User: The binder covers a surface of helices and loops on a phage regulatory protein, mixing greasy side chains, charges and exposed backbone.

Target: MFKNNLKYYRKCKGMTQIQLARKAGITNDYISQIERGIKNPGLLMAKKISSILEQNIEEVFFIQL

Starting binder, a minibinder: MRRLTERELESLLAALRGGDNPEASNRIAEALRRQLRAGASREALREEFIRGYHEVARANRVPEEDVITAEELARIFERLTA

Predicted complex (target, then binder):
């Protein structure tokens, strides 16, 4: 199980969950589930989200519990 | 350096093909850790993880700007196998 810093970096960009979901092409619920630690994105989506946030993928995702 | 067996390689590729399935990252981590416990060389496994990712990305026609680089994958590998 992995933690992430998605909420932190999303807020640093001043984006809402809905805005990030729209840019990433996924649902708001999926962004919420990732931020709450309920789901982990696969590598392709993790890269896409990290690129939108302009952050290194390993800084946003794949944080050990 | 022990190379991965064909079965180990296919198991890793199957996990990588999980795409954005919920839990795909967990399945990849589990596959990598299982192969390390089975005696795979860490360096060989890292190389096959990177190669396998790029093979899957190419097969899915992922745009170049969306492809994770080898350097990024090496850092992800360390996180997935920590």
């Amino acid at each position: 199980m992995f933690k992430n810093n998605l909420k932190y970096y999303r807020k640093c960009k001043g984006m809402t969950q809905i805005q990030l979901a729209r840019k990433a092409g996924i649902t708001n619920d999926y962004i919420s589930q990732i931020e709450r630690g309920i789901k982990n994105p696969g590598l392709l989506m993790a890269k896409k989200i990290s690129s939108i946030l302009e952050q290194n993928i390993e800084e946003v995702f794949f944080i050990q519990l | 350096m022990r190379r991965l067996t064909e079965r180990e390689l296919e198991s890793l590729l199957a996990a990588l093909r999980g795409g954005d399935n919920p839990e795909a990252s967990n399945r990849i981590a589990e596959a990598l850790r299982r192969q390390l416990r089975a005696g795979a060389s860490r360096e060989a496994l890292r190389e096959e993880f990177i190669r396998g990712y790029h093979e899957v990305a190419r097969a899915n026609r992922v745009p170049e700007e969306d492809v994770i680089t080898a350097e990024e994958l090496a850092r992800i590998f360390e996180r997935l196998t920590a």

How does it sit there?

Reply: Its second helix and nearby loops lie along the target from Lys39 to Met45, while its fourth helix runs past target Ile57, Glu58 and Phe62. Every structure and binding outcome here is computed, not measured.

User: The first step swaps binder leucine 16 to asparagine, glutamate 23 to aspartate, tyrosine 53 to phenylalanine and arginine 79 to methionine. The first two graze the target, Tyr53 rests on its Leu43 and Leu44, and Arg79 hydrogen-bonds to its Glu58 backbone. Is predicted binding improved?

Reply: It appears not; it worsens greatly, with no reliable placement. No single swap can be blamed.

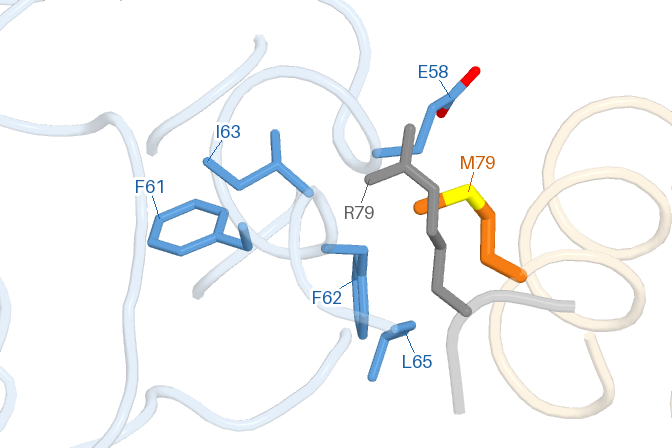
Arginine 79 to methionine near target Glu58 and Phe62, with the old side chain gray, the new one orange and target residues blue. Only one of the repeated predictions is pictured each time, with dashes for its possible hydrogen bonds; the text goes by what most predictions agree on, which may be fewer bonds.

User: Binder Asp66, in a loop, brushes target Lys47. Tell me what aspartate 66 to alanine does to predicted affinity.

Reply: It lowers it sharply, leaving no trustworthy pose. So faint a contact doesn't explain that.

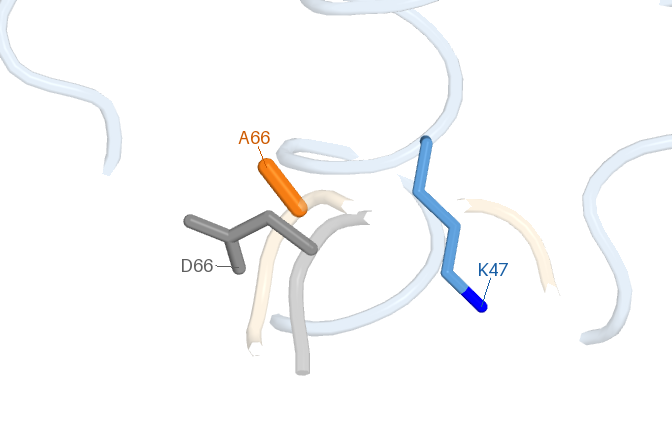
Aspartate 66 to alanine beside target Lys47.

User: Next come serine 25 to tryptophan, glutamate 65 to lysine, isoleucine 68 to aspartate and alanine 82 to asparagine. On the target, Ser25 bonds to the Pro41 backbone, Glu65 skims Lys47, Ile68 meets Leu43 and Lys47, and Ala82 meets Gln64. Does the modelled complex tighten or loosen?

Reply: It loosens drastically, and the placement is uncertain. Tryptophan's bulk or a charge beside target Leu43 could be responsible.

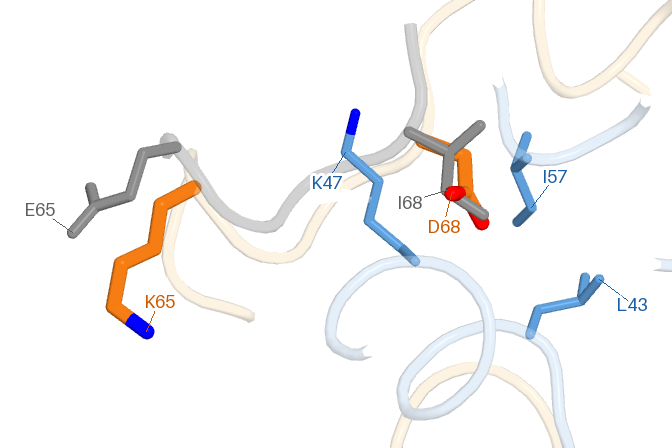
Isoleucine 68 to aspartate and glutamate 65 to lysine, overlaid on the earlier pose near target Leu43 and Lys47.

User: Back to the binder loop beside target Lys47. Explain briefly how aspartate 66 to leucine changes predicted binding.

Reply: It boosts it, giving the best design so far. Leu66 leans on target Lys48, probably reaching the lysine's hydrocarbon stem as alanine cannot. The pose also shifts: binder Ala15 gains a backbone bond to target Leu43 and binder Glu72 reaches target Ile57, while some other packing is lost.

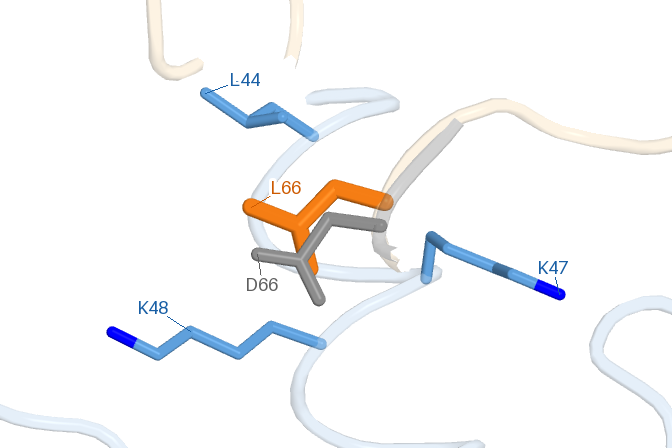
Aspartate 66 to leucine near target Leu44, Lys47 and Lys48.

User: With Leu66 kept, binder Arg79 in the fourth helix bonds to the backbone of target Glu58 and Phe62, lies against Phe62 and forms a salt bridge with Glu59. Evaluate arginine 79 to asparagine: better, worse or equivalent?

Reply: A far worse binder by prediction, with no settled pose. Losing arginine's reach and charge may be costly in this particular design.

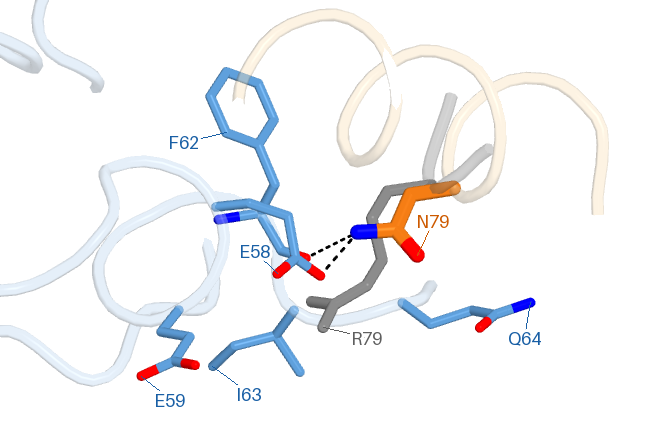
Arginine 79 to asparagine near target Glu58, Glu59 and Phe62.

User: At that same site, is the binder improved by arginine 79 to glutamate?

Reply: It appears not; predicted binding collapses, and no pose is dependable. The new negative charge is probably repelled by target Glu58 and Glu59.

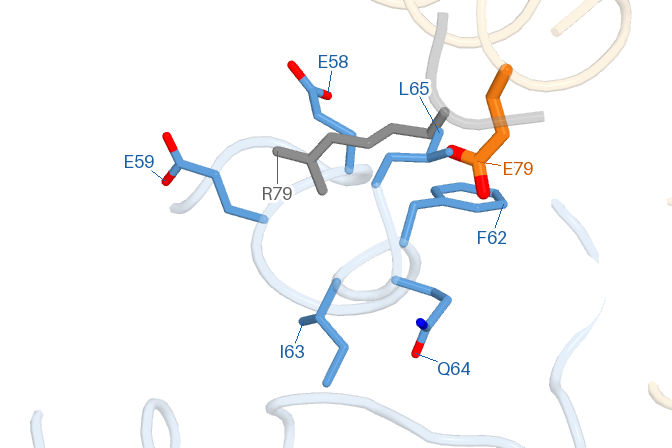
Arginine 79 to glutamate facing target Glu58 and Glu59.

User: One turn earlier, binder Arg75 forms a salt bridge with target Glu58. What does arginine 75 to tyrosine do to expected affinity?

Reply: It lowers it steeply, and the binder can't be placed with confidence. A neutral ring presumably cannot replace the charge pairing.

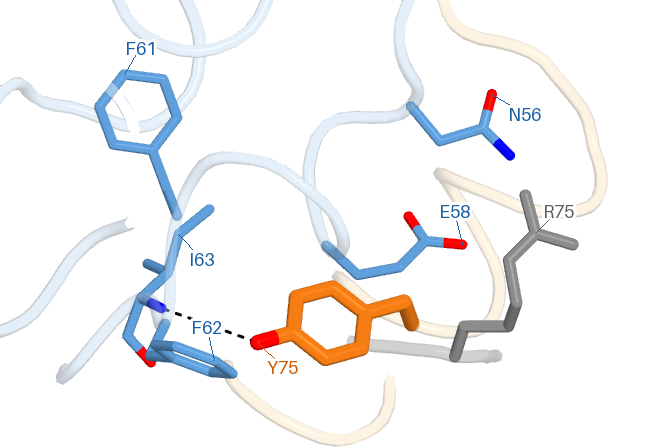
Arginine 75 to tyrosine near target Glu58 and Phe62.

User: Binder Ile68, in a loop, nestles among target Leu43, Lys47 and Ile57. In the model, does isoleucine 68 to alanine tighten or loosen the complex?

Reply: It loosens it severely, with no convincing arrangement. A methyl group likely leaves this greasy hollow underfilled.

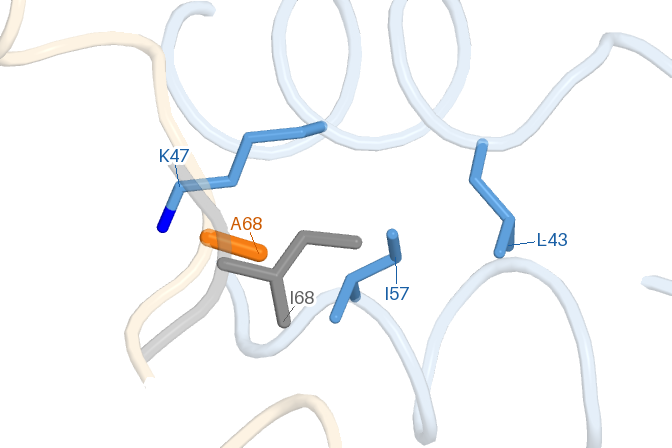
Isoleucine 68 to alanine among target Leu43, Lys47 and Ile57.

User: This step combines alanine 15 to proline, glycine 19 to arginine, leucine 66 to arginine and valine 67 to isoleucine. Ala15 bonds to the target's Leu43 backbone, Leu66 rests on its Lys48, and the others make glancing contact. How does predicted binding change?

Reply: It erodes badly, leaving the pose unresolved. Proline may disturb the first helix, and Arg66 may repel the target's lysines, but neither is tested alone.

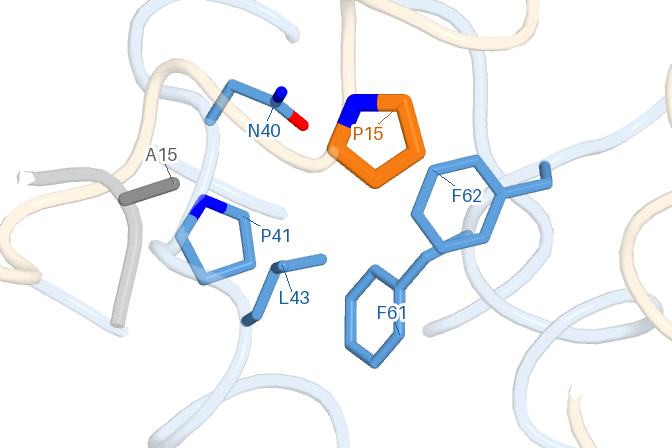
Alanine 15 to proline, overlaid on the earlier pose near target Pro41 and Leu43.

User: Evaluate leucine 16 to proline with isoleucine 76 to leucine. Leu16, in the first helix, touches target Leu44; Ile76, in the fourth, sits on target Ile57 and Phe62.

Reply: A much worse binder in the model, without a credible pose. Proline could break the helix, or leucine's different branching could fit poorly.

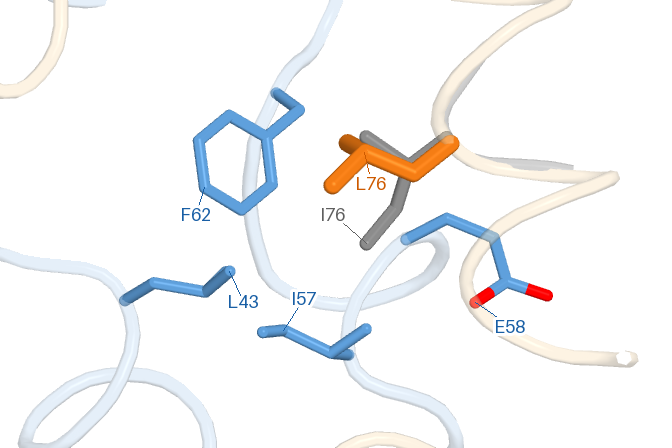
Isoleucine 76 to leucine near target Ile57 and Phe62.

User: Is the binder improved by leucine 16 to valine plus glutamate 72 to tyrosine? Leu16 meets target Leu44, and Glu72, in the fourth helix, pairs with target Lys47 and touches Ile57.

Reply: It appears not; predicted binding falls heavily and no clear pose emerges. Losing the salt bridge is plausibly costly, though the shorter valine may contribute.

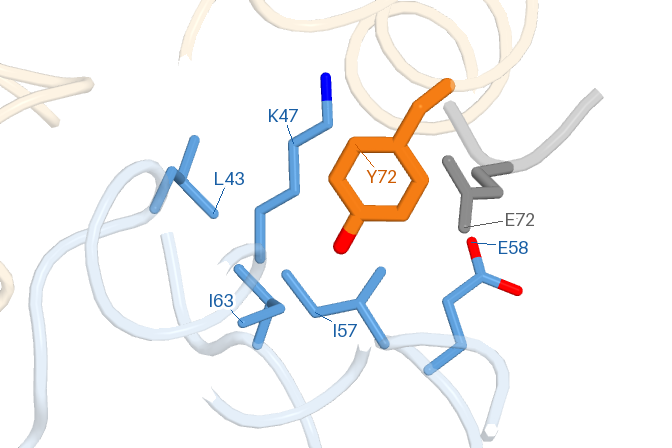
Glutamate 72 to tyrosine near target Lys47 and Ile57.

User: Binder Arg79 pairs with target Glu59, and Leu80 just reaches target Phe62. Tell me what arginine 79 to aspartate with leucine 80 to lysine does to computed affinity.

Reply: It lowers it greatly, with the placement in doubt. Both look mismatched: an acid near glutamates and a charge near a greasy ring.

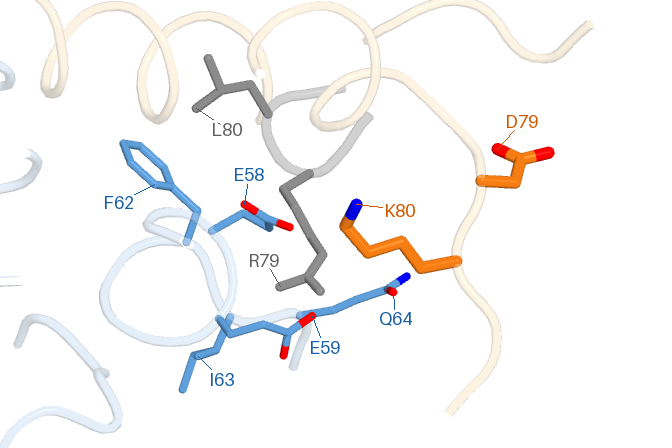
Arginine 79 to aspartate and leucine 80 to lysine, overlaid on the earlier pose near target Glu59 and Phe62.

User: Starting again from Arg79, with its salt bridge and backbone bonds, does arginine 79 to tryptophan tighten or loosen the modelled complex?

Reply: It loosens it. Trp79 lies on target Phe62 and Ile63 and bonds to the Ile63 backbone. That apparently fails to repay the lost arginine bonds, and binder Ile76 also leaves target Ile57.

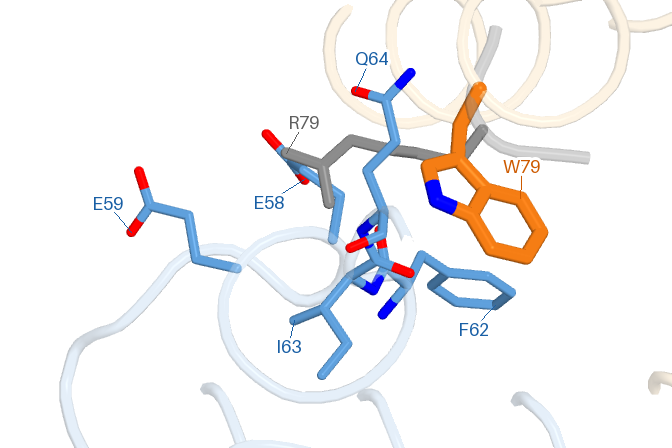
Arginine 79 to tryptophan near target Phe62 and Ile63.

User: Now take leucine 66 to asparagine, glutamate 72 to leucine, isoleucine 76 to leucine and leucine 80 to isoleucine. On the target, Leu66 meets Lys48, Glu72 pairs with Lys47, Ile76 covers Ile57 and Phe62, and Leu80 grazes Phe62. How does expected binding change?

Reply: It erodes severely, and no pose holds up. A salt bridge and several greasy contacts are altered together, so the cause is unclear.

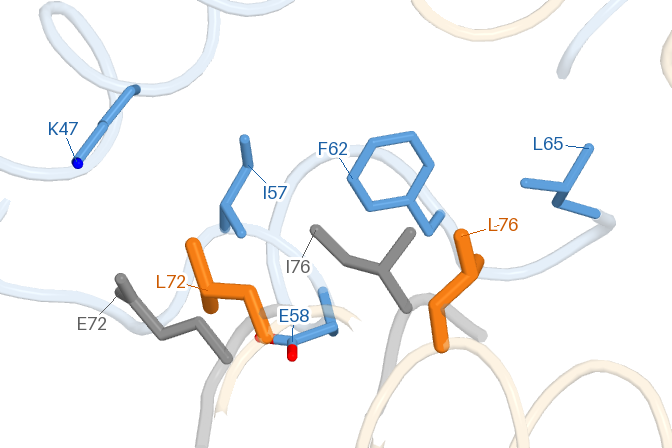
Isoleucine 76 to leucine and glutamate 72 to leucine near target Lys47, Ile57 and Phe62.

User: Evaluate arginine 79 to threonine, at the site facing target Glu58, Glu59 and Phe62.

Reply: A worse binder by prediction. Thr79 still touches target Phe62, but the salt bridge and backbone bonds are gone, which likely explains the drop.

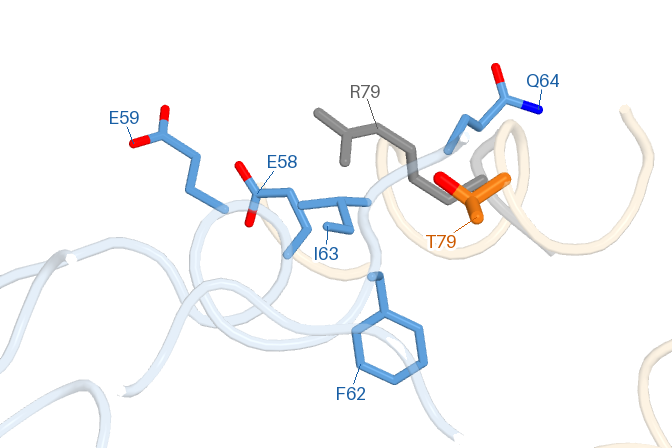
Arginine 79 to threonine near target Glu58, Glu59 and Phe62.

User: Binder Asn21, in a loop, has no lasting target contact, and Leu80 only skims target Phe62. Is the binder improved by asparagine 21 to glycine with leucine 80 to methionine?

Reply: It appears so, by a large predicted margin, making this the best design so far. Met80 settles against target Phe2 and Phe62, and Gly21 grazes target Tyr30 and Asn40 to Gly42. The pose shifts, with binder Ala15 releasing target Leu43 and binder Asp20 gaining bonds to the backbone of target Leu43 and Leu44. Glycine may let the loop bend closer, and flexible methionine may suit the rings, but the credit can't be divided.

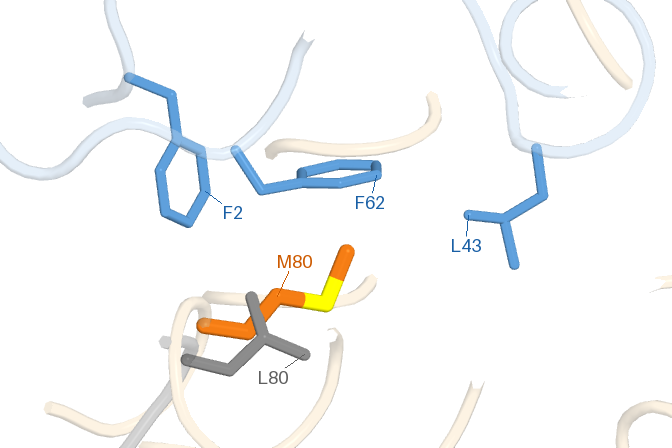
Leucine 80 to methionine near target Phe2 and Phe62.

User: Onto that design go leucine 9 to arginine, glutamate 23 to glycine, glutamate 65 to arginine and arginine 79 to asparagine. Leu9 has no regular contact. On the target, Glu23 bonds to the Asn40 backbone, Glu65 brushes Lys47, and Arg79 holds Glu58, Glu59 and Phe62. What happens to predicted affinity?

Reply: It rises, and this becomes the best design so far. Asn79 loses the salt bridge but keeps the bonds to the target's Glu58 and Phe62 backbone. The other swapped positions keep their contacts, if any, and binder Asp20 gains a backbone bond to target Gly42. The contacts don't single out a cause. Asparagine 79 fares badly alone in the earlier design, so its effect seems to depend on its surroundings.

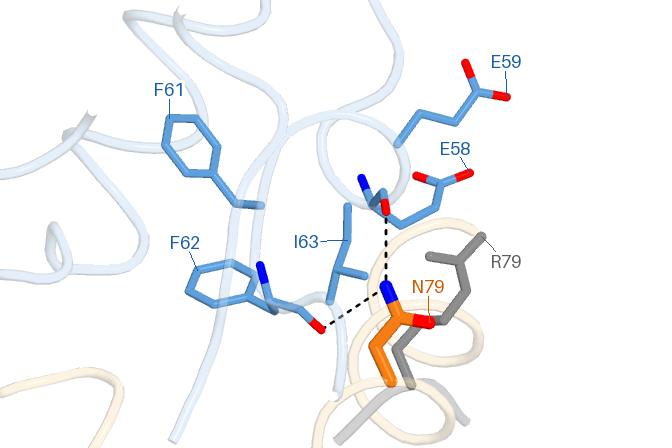
Arginine 79 to asparagine near target Glu58, Glu59 and Phe62.

User: From there, consider tyrosine 53 to arginine, leucine 66 to asparagine, arginine 75 to glutamine and isoleucine 76 to valine. On the target, Tyr53 touches Leu43, Leu66 covers Leu44 and Lys48, Arg75 pairs with Glu58, and Ile76 meets Ile57 and Phe62. Does the modelled complex tighten or loosen?

Reply: It loosens greatly, with no assured placement. Weaker greasy packing and the lost charge pair may both contribute.

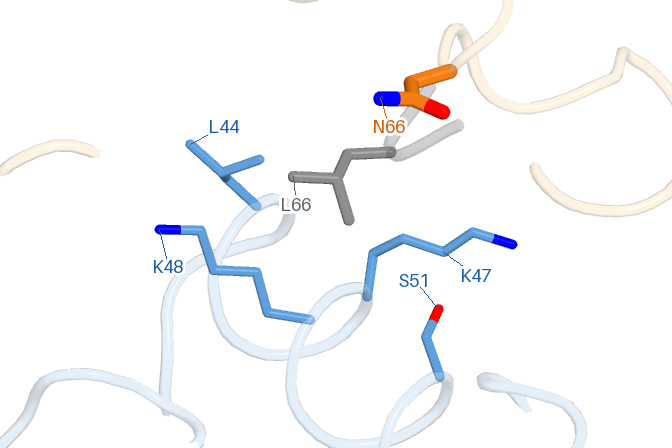
Leucine 66 to asparagine, overlaid on the earlier pose near target Leu44 and Lys48.

User: Binder Asp20, in a loop, bonds to the target backbone from Gly42 to Met45. Explain how aspartate 20 to glycine changes predicted binding.

Reply: It erodes it sharply. Gly20 merely brushes target Gly42, and binder Pro22 leaves target Lys39. The aspartate probably caps the exposed backbone NH groups at the start of a target helix, which glycine cannot do.

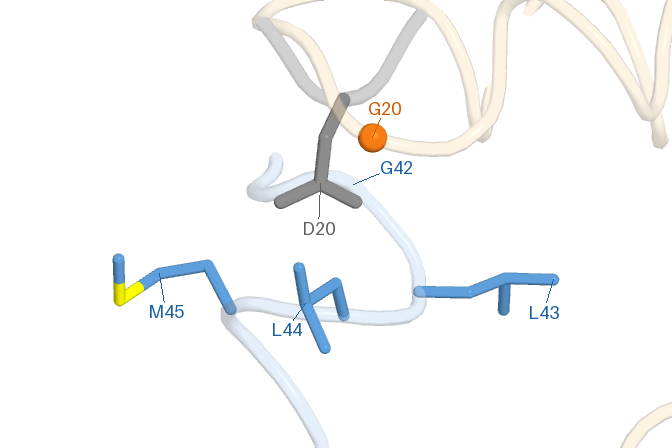
Aspartate 20 to glycine near target Gly42, Leu43, Leu44 and Met45.

User: Which design is best overall?

Reply: The one carrying Arg9, Gly21, Gly23, Arg65, Leu66, Asn79 and Met80. It is predicted to bind far better than the start, with a confidently modelled interface.

Its sequence: MRRLTERERESLLAALRGGDGPGASNRIAEALRRQLRAGASREALREEFIRGYHEVARANRVPERLVITAEELARIFENMTA

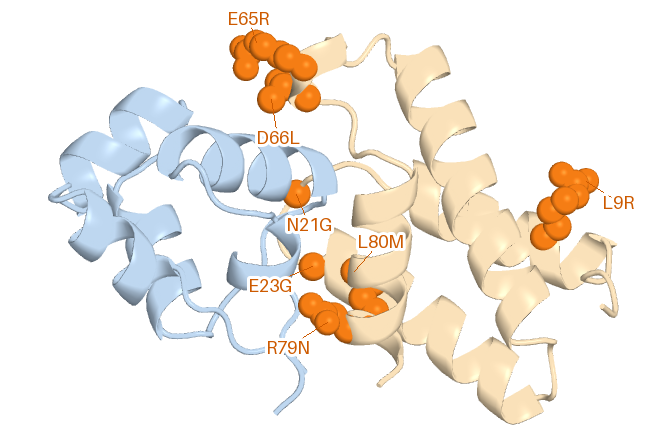
The final complex, with the target pale blue, the binder pale orange and the changed side chains as orange spheres.

User: What does this target want from a binder?

Reply: The predictions favor an aspartate at binder position 20 to grip the target backbone from Gly42 to Met45. They favor sizeable greasy side chains too: Leu66 on target Leu44 and Lys48, Ile68 among target Leu43, Lys47 and Ile57, Ile76 on target Ile57 and Phe62, and Met80 against target Phe2 and Phe62. Binder Arg75 should oppose target Glu58, and binder Glu72 target Lys47. The cases for positions 72, 76 and 80 rest on combined swaps.

Binder position 79 does best when it bonds to the target's Glu58 and Phe62 backbone, through arginine or, in the right setting, asparagine. The predictions disfavor acids there, shrinking positions 20 or 68, giving up the charge at 75 and, less certainly, prolines in the first helix.